# Substitutions in a nanobody designed against the UPF0250 protein CUN60_10795

The target is the UPF0250 protein CUN60_10795 from Pseudomonadota: MSENSKMEELLQFPCSFAIKIMGFNHPELIAEVSAIIIKHTEGFNHEKDLQYKLSRAGNYLSITANINATSKAQLDSIYLALNSHPLVKITL

The starting binder is a nanobody of 121 residues: QVQLVESGGGLVQAGGSLRLSCTASGYTFEFEAMAWYRQAPGKERELVAAINKYGFPHYADSVKGRFTISRDNTKNTVSLQMDSLKPEDTAVYYCNAINVDDSDDGFSEFWGQGTQVTVSS

In silico complex, binder last:
């Protein structure tokens, strides 16, 4: 059984969920990540619900996006879109 | 010193199946993400599949529906089930793992030595 199946059994939707992203330091990164999340959530405001930190070397941004997760299907859609974006190094 | 060791590569006829496995040793922690990359002769290394610690997978378009990535966090093992293999899947397959840390980039990346997969027609 995959870890994805275990997570579904543990999460009780709706719930607060922190999506963590490591992205390349690029001027469009925050806007692009925000656009993906907004497409799949209601009420997401990147000024309120998104925090980021520049890596010490300056090459990456560590992003935390706090969402109201409503289903596993919603989370799957968000992770798929984030993982497909060229500015996203990896989702955590 | 983290070591990633791949196994399961080999020679298979088109339409066949192989299962790759990669186990991490040396330092015991749960990697944030694990992945398989591949590199064919004369080509760039490309992502095949990745899976984060929550179990959310991602696949290259060329392998969707044929390959399945999975991980066992208790053993720090990632596997790639490869079905319906095609000659264009021929490559050296590399295990990859990422740990978030306090390094200058905010993460450390680890690579295995690679395992050869050859799909004959």
């Amino acid at each position: 059984m995959s870890e994805n199946s275990k997570m579904e059994e543990l999460l009780q939707f709706p719930c607060s969920f922190a999506i963590k992203i490591m992205g390349f330091n690029h001027p469009e990164l925050i806007a692009e990540v925000s656009a993906i999340i907004i497409k799949h959530t209601e009420g997401f405001n990147h000024e309120k619900d998104l925090q980021y930190k520049l890596s010490r070397a300056g090459n990456y941004l560590s992003i935390t996006a706090n969402i109201n997760a409503t289903s596993k299907a919603q989370l799957d859609s968000i992770y798929l879109a984030l993982n497909s974006h060229p500015l996203v190094k990896i989702t955590l | 010193q983290v070591q990633l060791v791949e196994s399961g590569g080999g020679l298979v006829q088109a339409g066949g199946s192989l299962r790759l496995s990669c186990t991490a040793s040396g330092y015991t922690f749960e990697f944030e993400a694990m992945a398989w990359y591949r590199q064919a002769p004369g080509k760039e290394r490309e992502l095949v599949a990745a899976i984060n610690k929550y179990g959310f997978p991602h696949y290259a378009d060329s392998v969707k529906g044929r390959f399945t990535i999975s991980r066992d966090n208790t053993k720090n093992t990632v596997s790639l089930q490869m079905d319906s293999l095609k000659p264009e899947d021929t490559a050296v397959y590399y295990c990859n793992a990422i740990n978030v840390d306090d390094s200058d980039d905010g993460f450390s990346e680890f690579w295995g030595q690679g395992t050869q997969v050859t799909v004959s027609s």

Residues are numbered sequentially along each chain, not by an antibody scheme. The binder's CDR2 initially lies against target helices bearing M7, L75, D76, Y79 and N83. All three CDRs meet the target's C-terminal stretch, K89 to L92, and CDR3 also reaches target M22 and the region from R56 to Y60.

Every structure and binding effect described here is a computational prediction, not a measurement. Each variant is built on and compared with the baseline, the best design up to that point.

## H58Y

Binder H58, in CDR2, rests against target N83. H58Y is predicted to render the binder neither more nor less potent, and the baseline stands. The larger ring adds target L80, while binder E32 loses touch with target L92, so the changes may cancel.

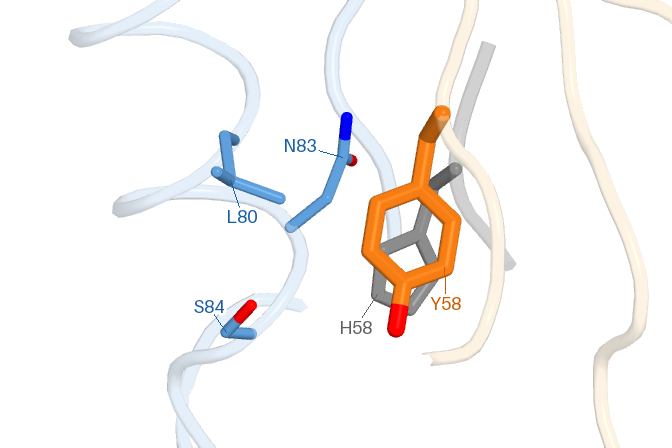
H58Y near target L80, N83 and S84, with the old side chain in gray, the new one in orange and target residues in blue. Only one of the repeated predictions is pictured each time, with dashes for its possible hydrogen bonds; some don't hold up in repeat predictions, and the text doesn't count them.

## N52M and G55M

In CDR2, N52 lies against target L92 and G55 grazes target N4; both become methionine. The predicted effect on affinity is strongly detrimental, and the pair is discarded. No reliable binding pose emerges. Two long side chains may crowd the loop, or its turn may need glycine's flexibility.

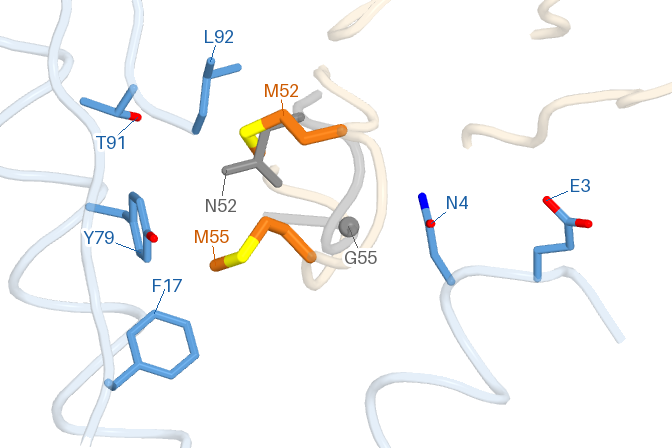
N52M and G55M near target N4, F17, T91 and L92.

## H58K

Here the histidine resting on target N83 becomes lysine. In short, H58K is predicted to bind much better, and it becomes the baseline. Lysine retains N83 and hydrogen-bonds to the backbone of target V88. The pose shifts: binder Y37 and N52 gain hydrogen bonds to target K89 and T91, and binder A50 meets target I90, while CDR3 gives up backbone bonds to target R56 and A57. A flexible chain ending in an amine probably reaches a carbonyl that histidine and tyrosine cannot.

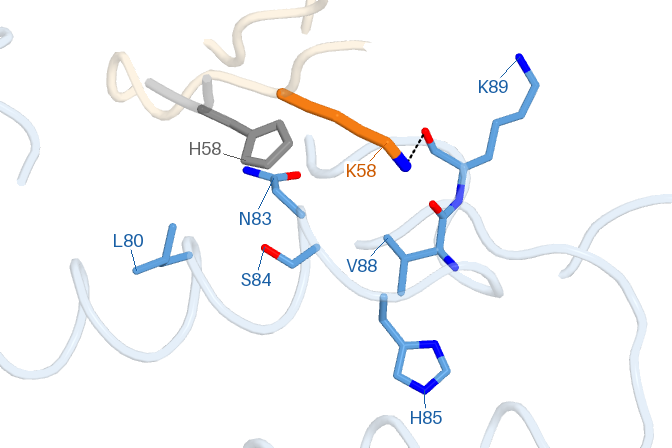
H58K near target N83, V88 and K89.

## F56L

F56, in CDR2, sits against M7, D76 and Y79 on the target's helices. F56L is predicted to render the binder far less potent and is rejected. Leucine keeps only target Y79, and binder N52 loses its bond to the backbone of target L92. A broad ring seems necessary to span the two helices.

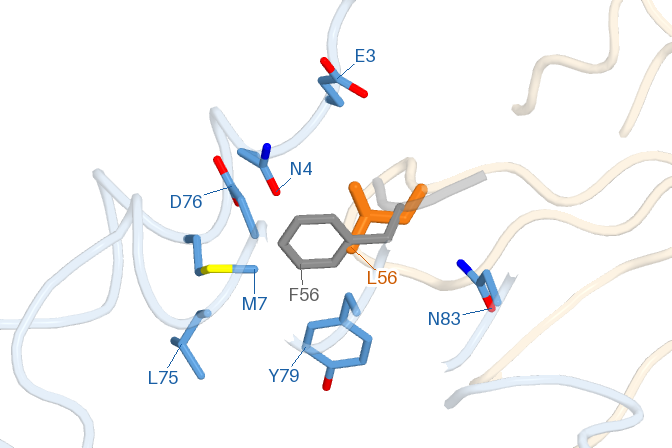
F56L near target M7, L75, D76 and Y79.

## E30L and F56L

E30, in CDR1, forms a salt bridge with target K6; it becomes leucine along with F56, the ring on the helices. The expected effect on affinity is strongly detrimental, leaving the baseline in place. L30 finds no stable partner, and L56 again holds only target Y79. F56L by itself could explain the result.

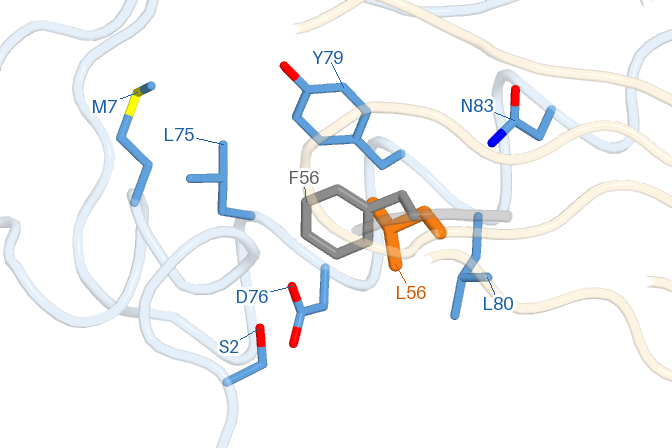
F56L, from the variant with E30L, near target M7, D76 and Y79.

## F56L and E109D

The same change to the helix-facing ring accompanies a shortening of E109, a CDR3 residue in marginal contact with target K89. The predicted outcome is much worse binding, so neither is kept. The complex cannot be modelled with confidence. Given the damage predicted for F56L alone, little can be inferred about E109D.

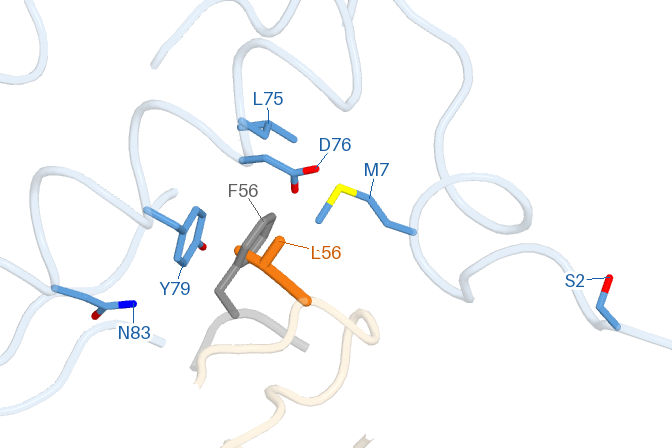
F56L, from the variant with E109D, near target M7, L75, D76 and Y79.

## F107Y and E109Q

In CDR3, F107 leans on target M22, and E109 only brushes target K89. F107Y with E109Q leaves predicted potency about the same, and the baseline is retained. Tyrosine preserves the M22 contact, glutamine makes no lasting one, and binder N52 loses its bond to target T91. The added hydroxyl appears tolerated and the charge at 109 dispensable.

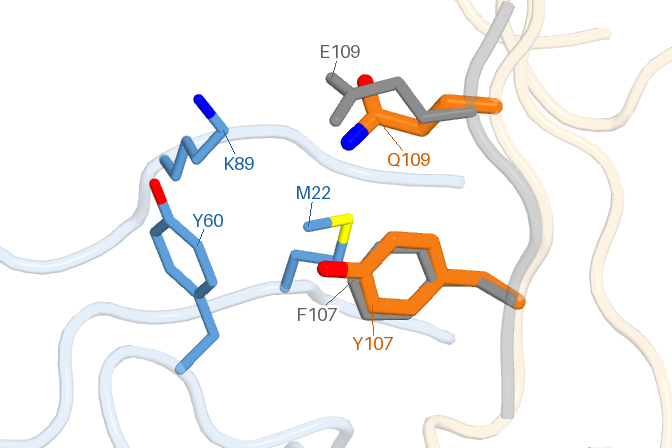
F107Y and E109Q near target M22, Y60 and K89.

## E30M and G106S

E30 pairs with target K6, while G106, in CDR3, lies at the edge of target K53. No effect on affinity is expected from E30M with G106S, and they are not adopted. Neither new residue engages the target steadily, and binder S103 and D105 lose contacts with target K53, S55 and R56. These contacts and the K6 salt bridge apparently contribute little, perhaps because water competes for them.

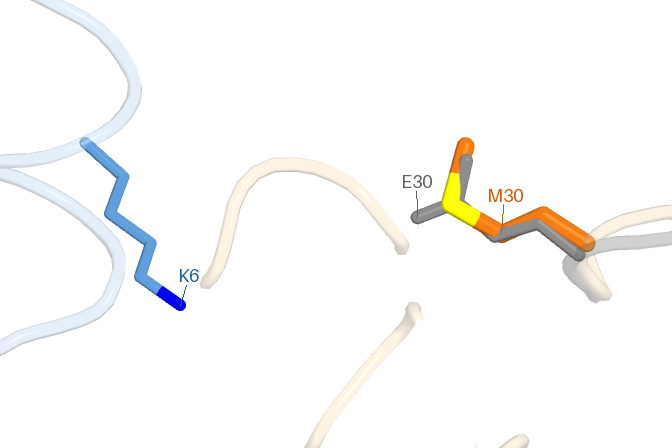
E30M near target K6.

## A33S

A33, in CDR1, touches target I90. For A33S the prediction is essentially no change in binding, so alanine stays. Serine only skims target I90, T91 and L92, and the hydrogen bonds from binder Y37 and N52 to target K89 and T91 disappear. The contacts do not explain why this costs so little.

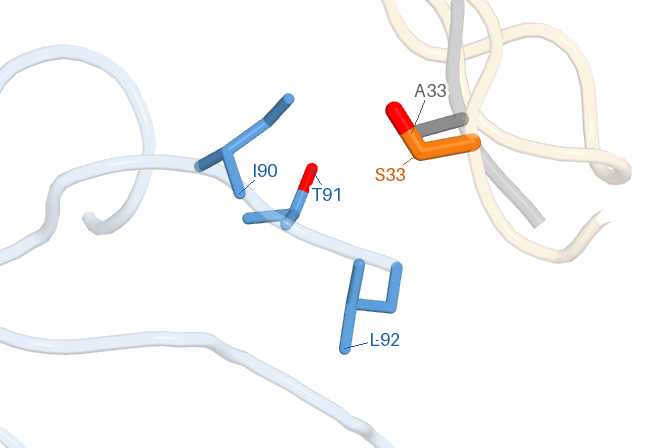
A33S near target I90, T91 and L92.

## F56S and K58T

F56 covers target M7, D76 and Y79, and K58 touches target N83 while bonding to the V88 backbone. F56S with K58T is predicted to render the binder far less potent, and both are dropped. No dependable pose is found. The short side chains presumably remove two CDR2 anchors at once, though their shares cannot be separated.

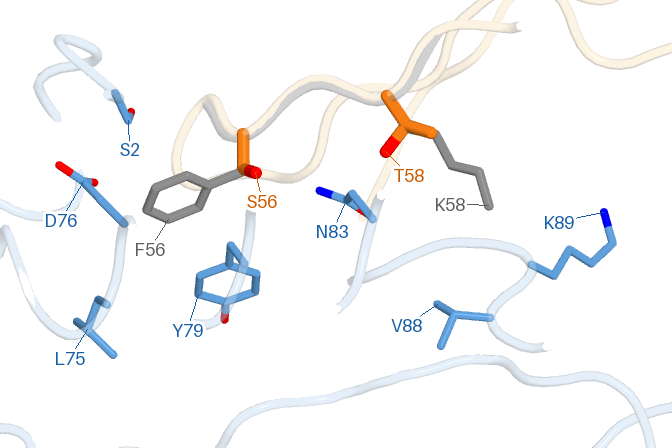
F56S and K58T, laid onto the baseline pose, near target D76, Y79, N83 and V88.

## D105M and G106E

In CDR3, D105 contacts target S55 and R56, bonding to the latter's backbone, and G106 is barely within reach of target K53. The predicted effect of D105M with G106E on affinity is beneficial, and this variant becomes the baseline.

Methionine lies across target Q51, Y52, K53, S62 and I63, with a backbone hydrogen bond to S62. Glutamate forms a salt bridge with target K53 and touches target R56. Binder E32 and D102 also pair with target K20, although binder K53 now sits near that like charge. Covering the strands and complementing their positive charge could both help; neither substitution is tested alone.

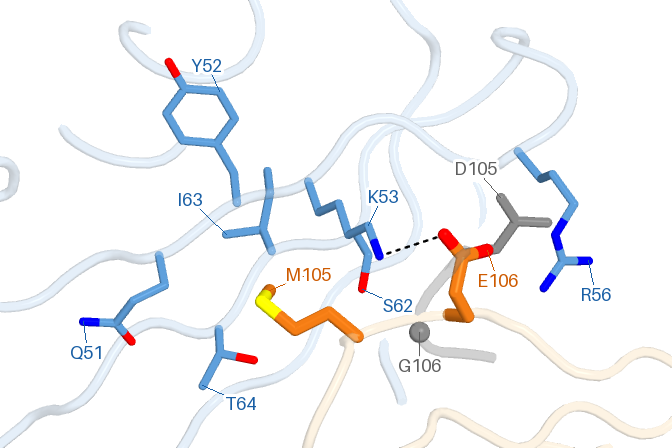
D105M and G106E near target Q51, Y52, K53, R56 and S62, with the old binder laid onto the new pose.

## A50T and Y54W

In CDR2, A50 meets target I90, and Y54 rests on target M7 and F17. In brief, A50T with Y54W is predicted to bind worse and is set aside. Tryptophan keeps both partners, but threonine loses I90. The pose shifts, breaking the salt bridge from binder E32 to target K20 and the bond from binder K58 to the target K89 backbone. Extra bulk at either position may displace the loop.

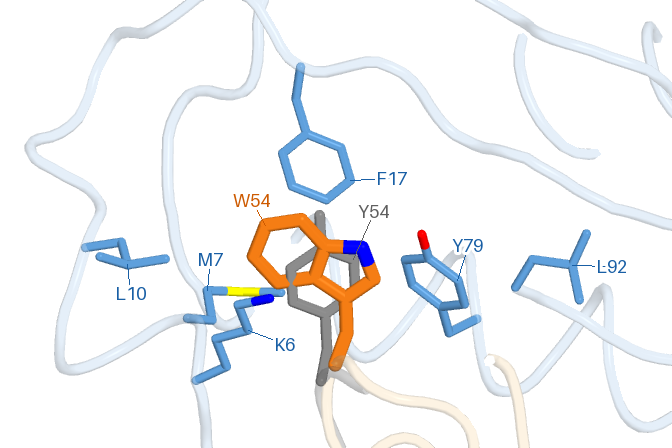
Y54W, from the variant with A50T, near target M7, F17, Y79 and L92.

## E30P and F56Y

E30 has no stable target contact in this baseline, whereas F56 lies against target M7, L75, D76 and Y79. E30P with F56Y is predicted to render the binder more potent, and both are carried forward.

Tyrosine preserves all four contacts and adds a hydrogen bond to target D76. Binder Y54 and N73 gain backbone bonds with target N4 and E3, though binder D72 approaches the like-charged E3. Proline stays clear of the target. The new hydroxyl is an attractive explanation, but proline could also contribute by stiffening CDR1.

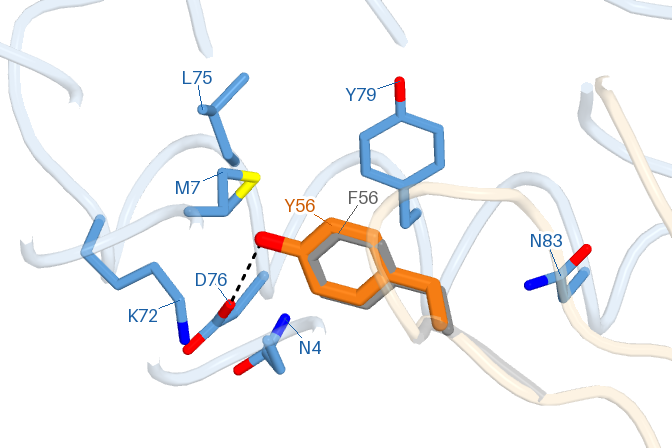
F56Y near target M7, L75, D76 and Y79.

## Y54A and E106T

Y54 bonds to target N4 through its backbone and covers target M7 and F17; E106 forms salt bridges with target K53 and R56. The expected effect of Y54A with E106T on affinity is detrimental, so the baseline holds. Alanine makes only glancing contacts, and threonine touches target K53 without pairing with its charge. Lost ring packing and lost salt bridges are both plausible causes.

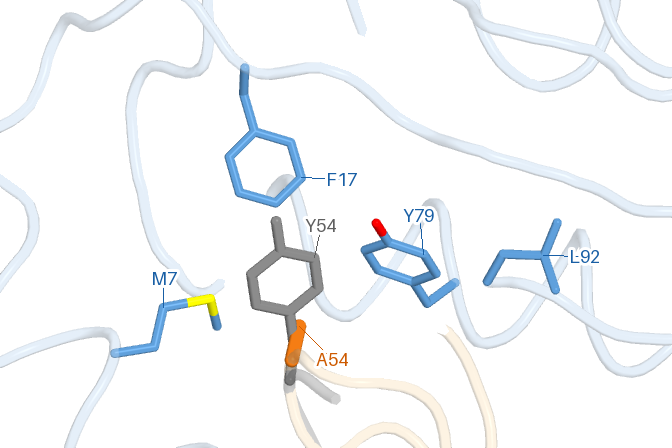
Y54A near target M7, F17, Y79 and L92.

## A33V and M105S

A33 now only skirts target I90 to L92, while M105 spreads over target Q51 to K53, S62 and I63. A33V with M105S is expected to weaken binding and is not kept. Valine gains contact with target I90 and L92, but serine retains only target K53, and binder E32 loses target K20 and L92. Uncovering the strands probably matters, although valine may also disturb its neighbour E32.

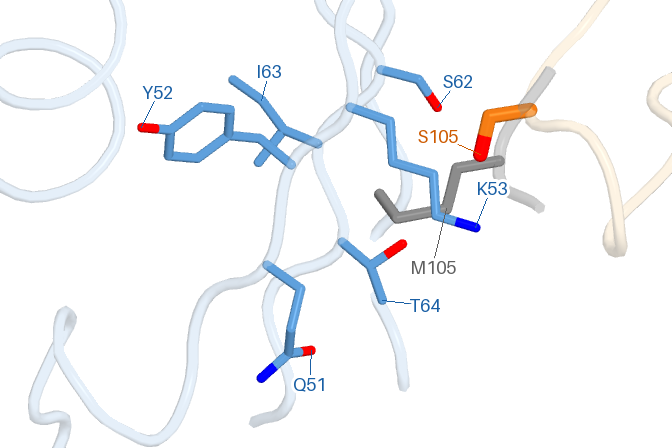
M105S near target Q51, Y52, K53, S62 and I63.

## E106D

E106 pairs with target K53 and R56 and also bonds to the R56 backbone. E106D renders the binder neither more nor less potent in the prediction, and glutamate remains. The shorter aspartate keeps only the salt bridge to target K53, suggesting that the reach to R56 adds little.

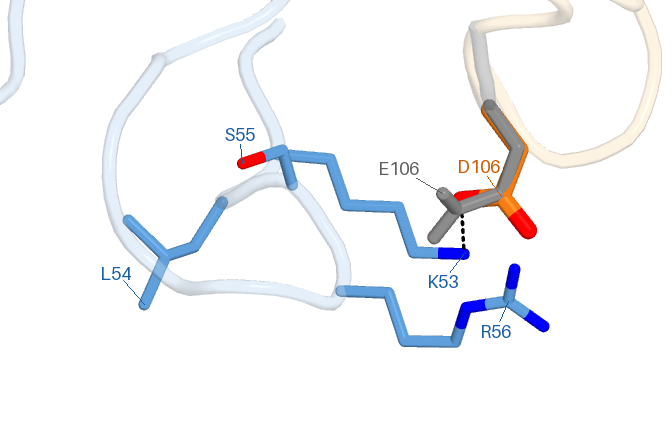
E106D near target K53, S55 and R56.

## Y54W and F107L

Y54 engages target N4, M7 and F17, and F107 now contacts target M22, S55, L61, S62 and L92. The computed effect of Y54W with F107L on affinity is detrimental, and neither is retained. Tryptophan keeps the packing but loses one bond to target N4. Leucine holds target M22 and trades its other partners for Y60 and K89, while binder E32 loses target K20. Both variants containing Y54W are predicted to weaken binding, but each carries a second change that may be responsible.

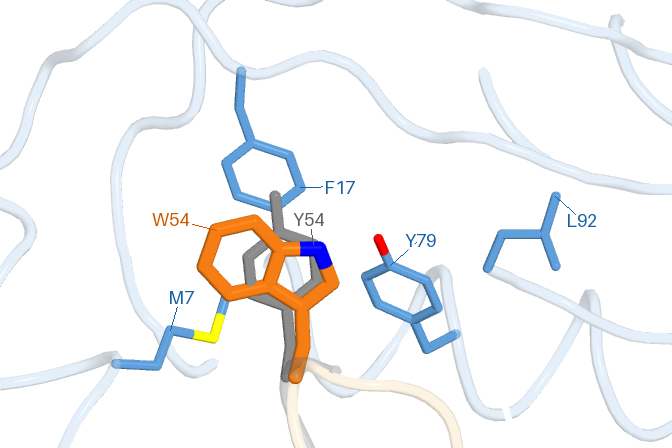
Y54W, from the variant with F107L, near target M7, F17, Y79 and L92.

## K53N and Y54Q

Binder K53, in CDR2, lies near the like-charged target K20, and Y54 holds target N4, M7 and F17. Put briefly, K53N with Y54Q is expected to bind much worse, and the baseline stays. Asparagine has no steady partner, glutamine makes only faint contacts, and in the shifted pose binder Y56 leaves target M7. Any relief of charge repulsion seems outweighed, plausibly by the loss of the ring.

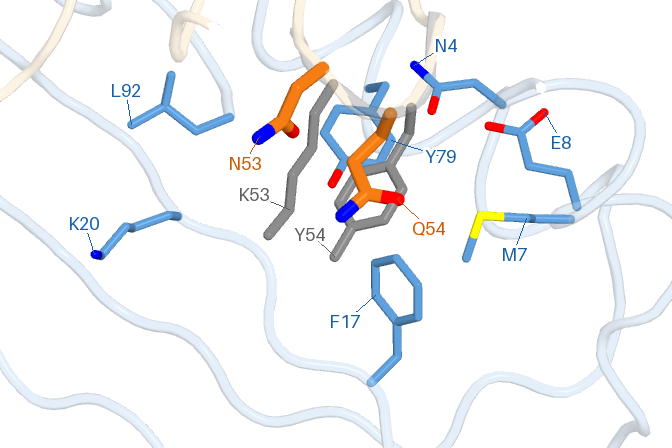
K53N and Y54Q near target N4, M7, F17 and K20.

## Y54S and K58R

Y54 lies on target M7 and F17, while K58 touches target N83 and bonds to the backbone of V88 and K89. Y54S with K58R is predicted to render the binder far less potent and is rejected. The pose shifts, serine makes no stable contact, and arginine moves to target Y79 and T91. Positive charge alone does not preserve lysine's contacts here, though losing the ring at 54 may be what moves the loop.

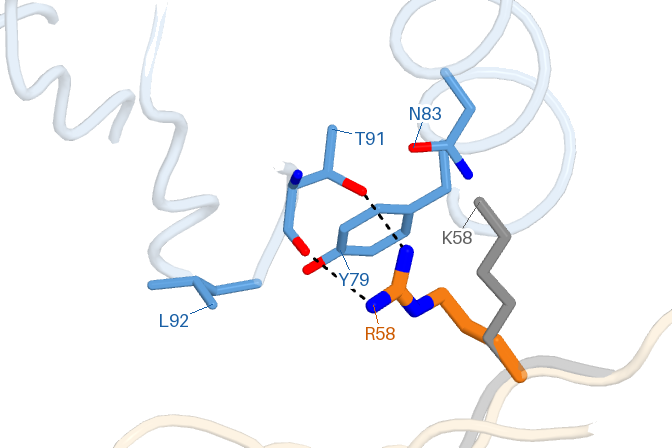
K58R near target Y79, N83, T91 and L92, with the old binder laid onto the new pose.

## The resulting design

The best design carries E30P, F56Y, H58K, D105M and G106E: QVQLVESGGGLVQAGGSLRLSCTASGYTFPFEAMAWYRQAPGKERELVAAINKYGYPKYADSVKGRFTISRDNTKNTVSLQMDSLKPEDTAVYYCNAINVDDSDMEFSEFWGQGTQVTVSS

It is predicted to bind far better than the starting nanobody, and its interface is modelled with confidence.

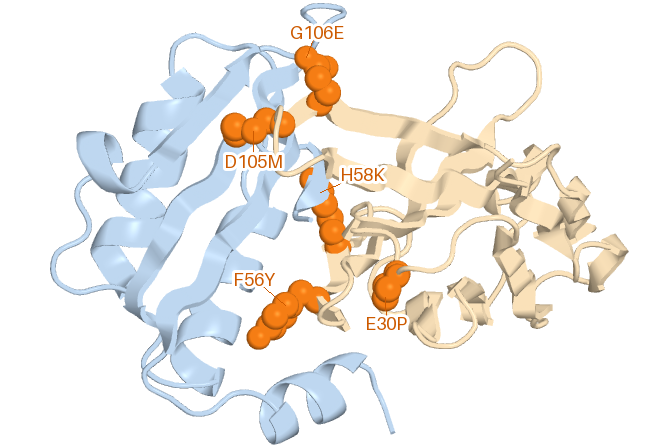
The final complex, with the target in pale blue, the binder in pale orange and side chains that differ from the start as orange spheres.

## What the target asks of a binder

The predictions favor three anchors in CDR2. Position 56 needs an aromatic ring across target M7, L75 and Y79, with tyrosine also able to bond to target D76. Position 58 does best with lysine, which reaches the backbone of target V88 and K89. At position 54, tyrosine over target M7 and F17 is favored, although every replacement came with a second substitution.

In CDR3, the predictions favor a long nonpolar side chain at 105 across the target's strands, an acid of either length at 106 facing target K53, and an aromatic ring at 107 against target M22. Binder E32 and D102 complement target K20, while positions 30 and 109 appear to need no charge.

The clearest change to avoid is loss of the ring at 56. On the evidence of paired substitutions, the predictions also disfavor small, non-aromatic polar or bulkier residues at 54, added bulk at 50, 52 and 55, threonine or arginine at 58, serine at 105, threonine at 106 and leucine at 107.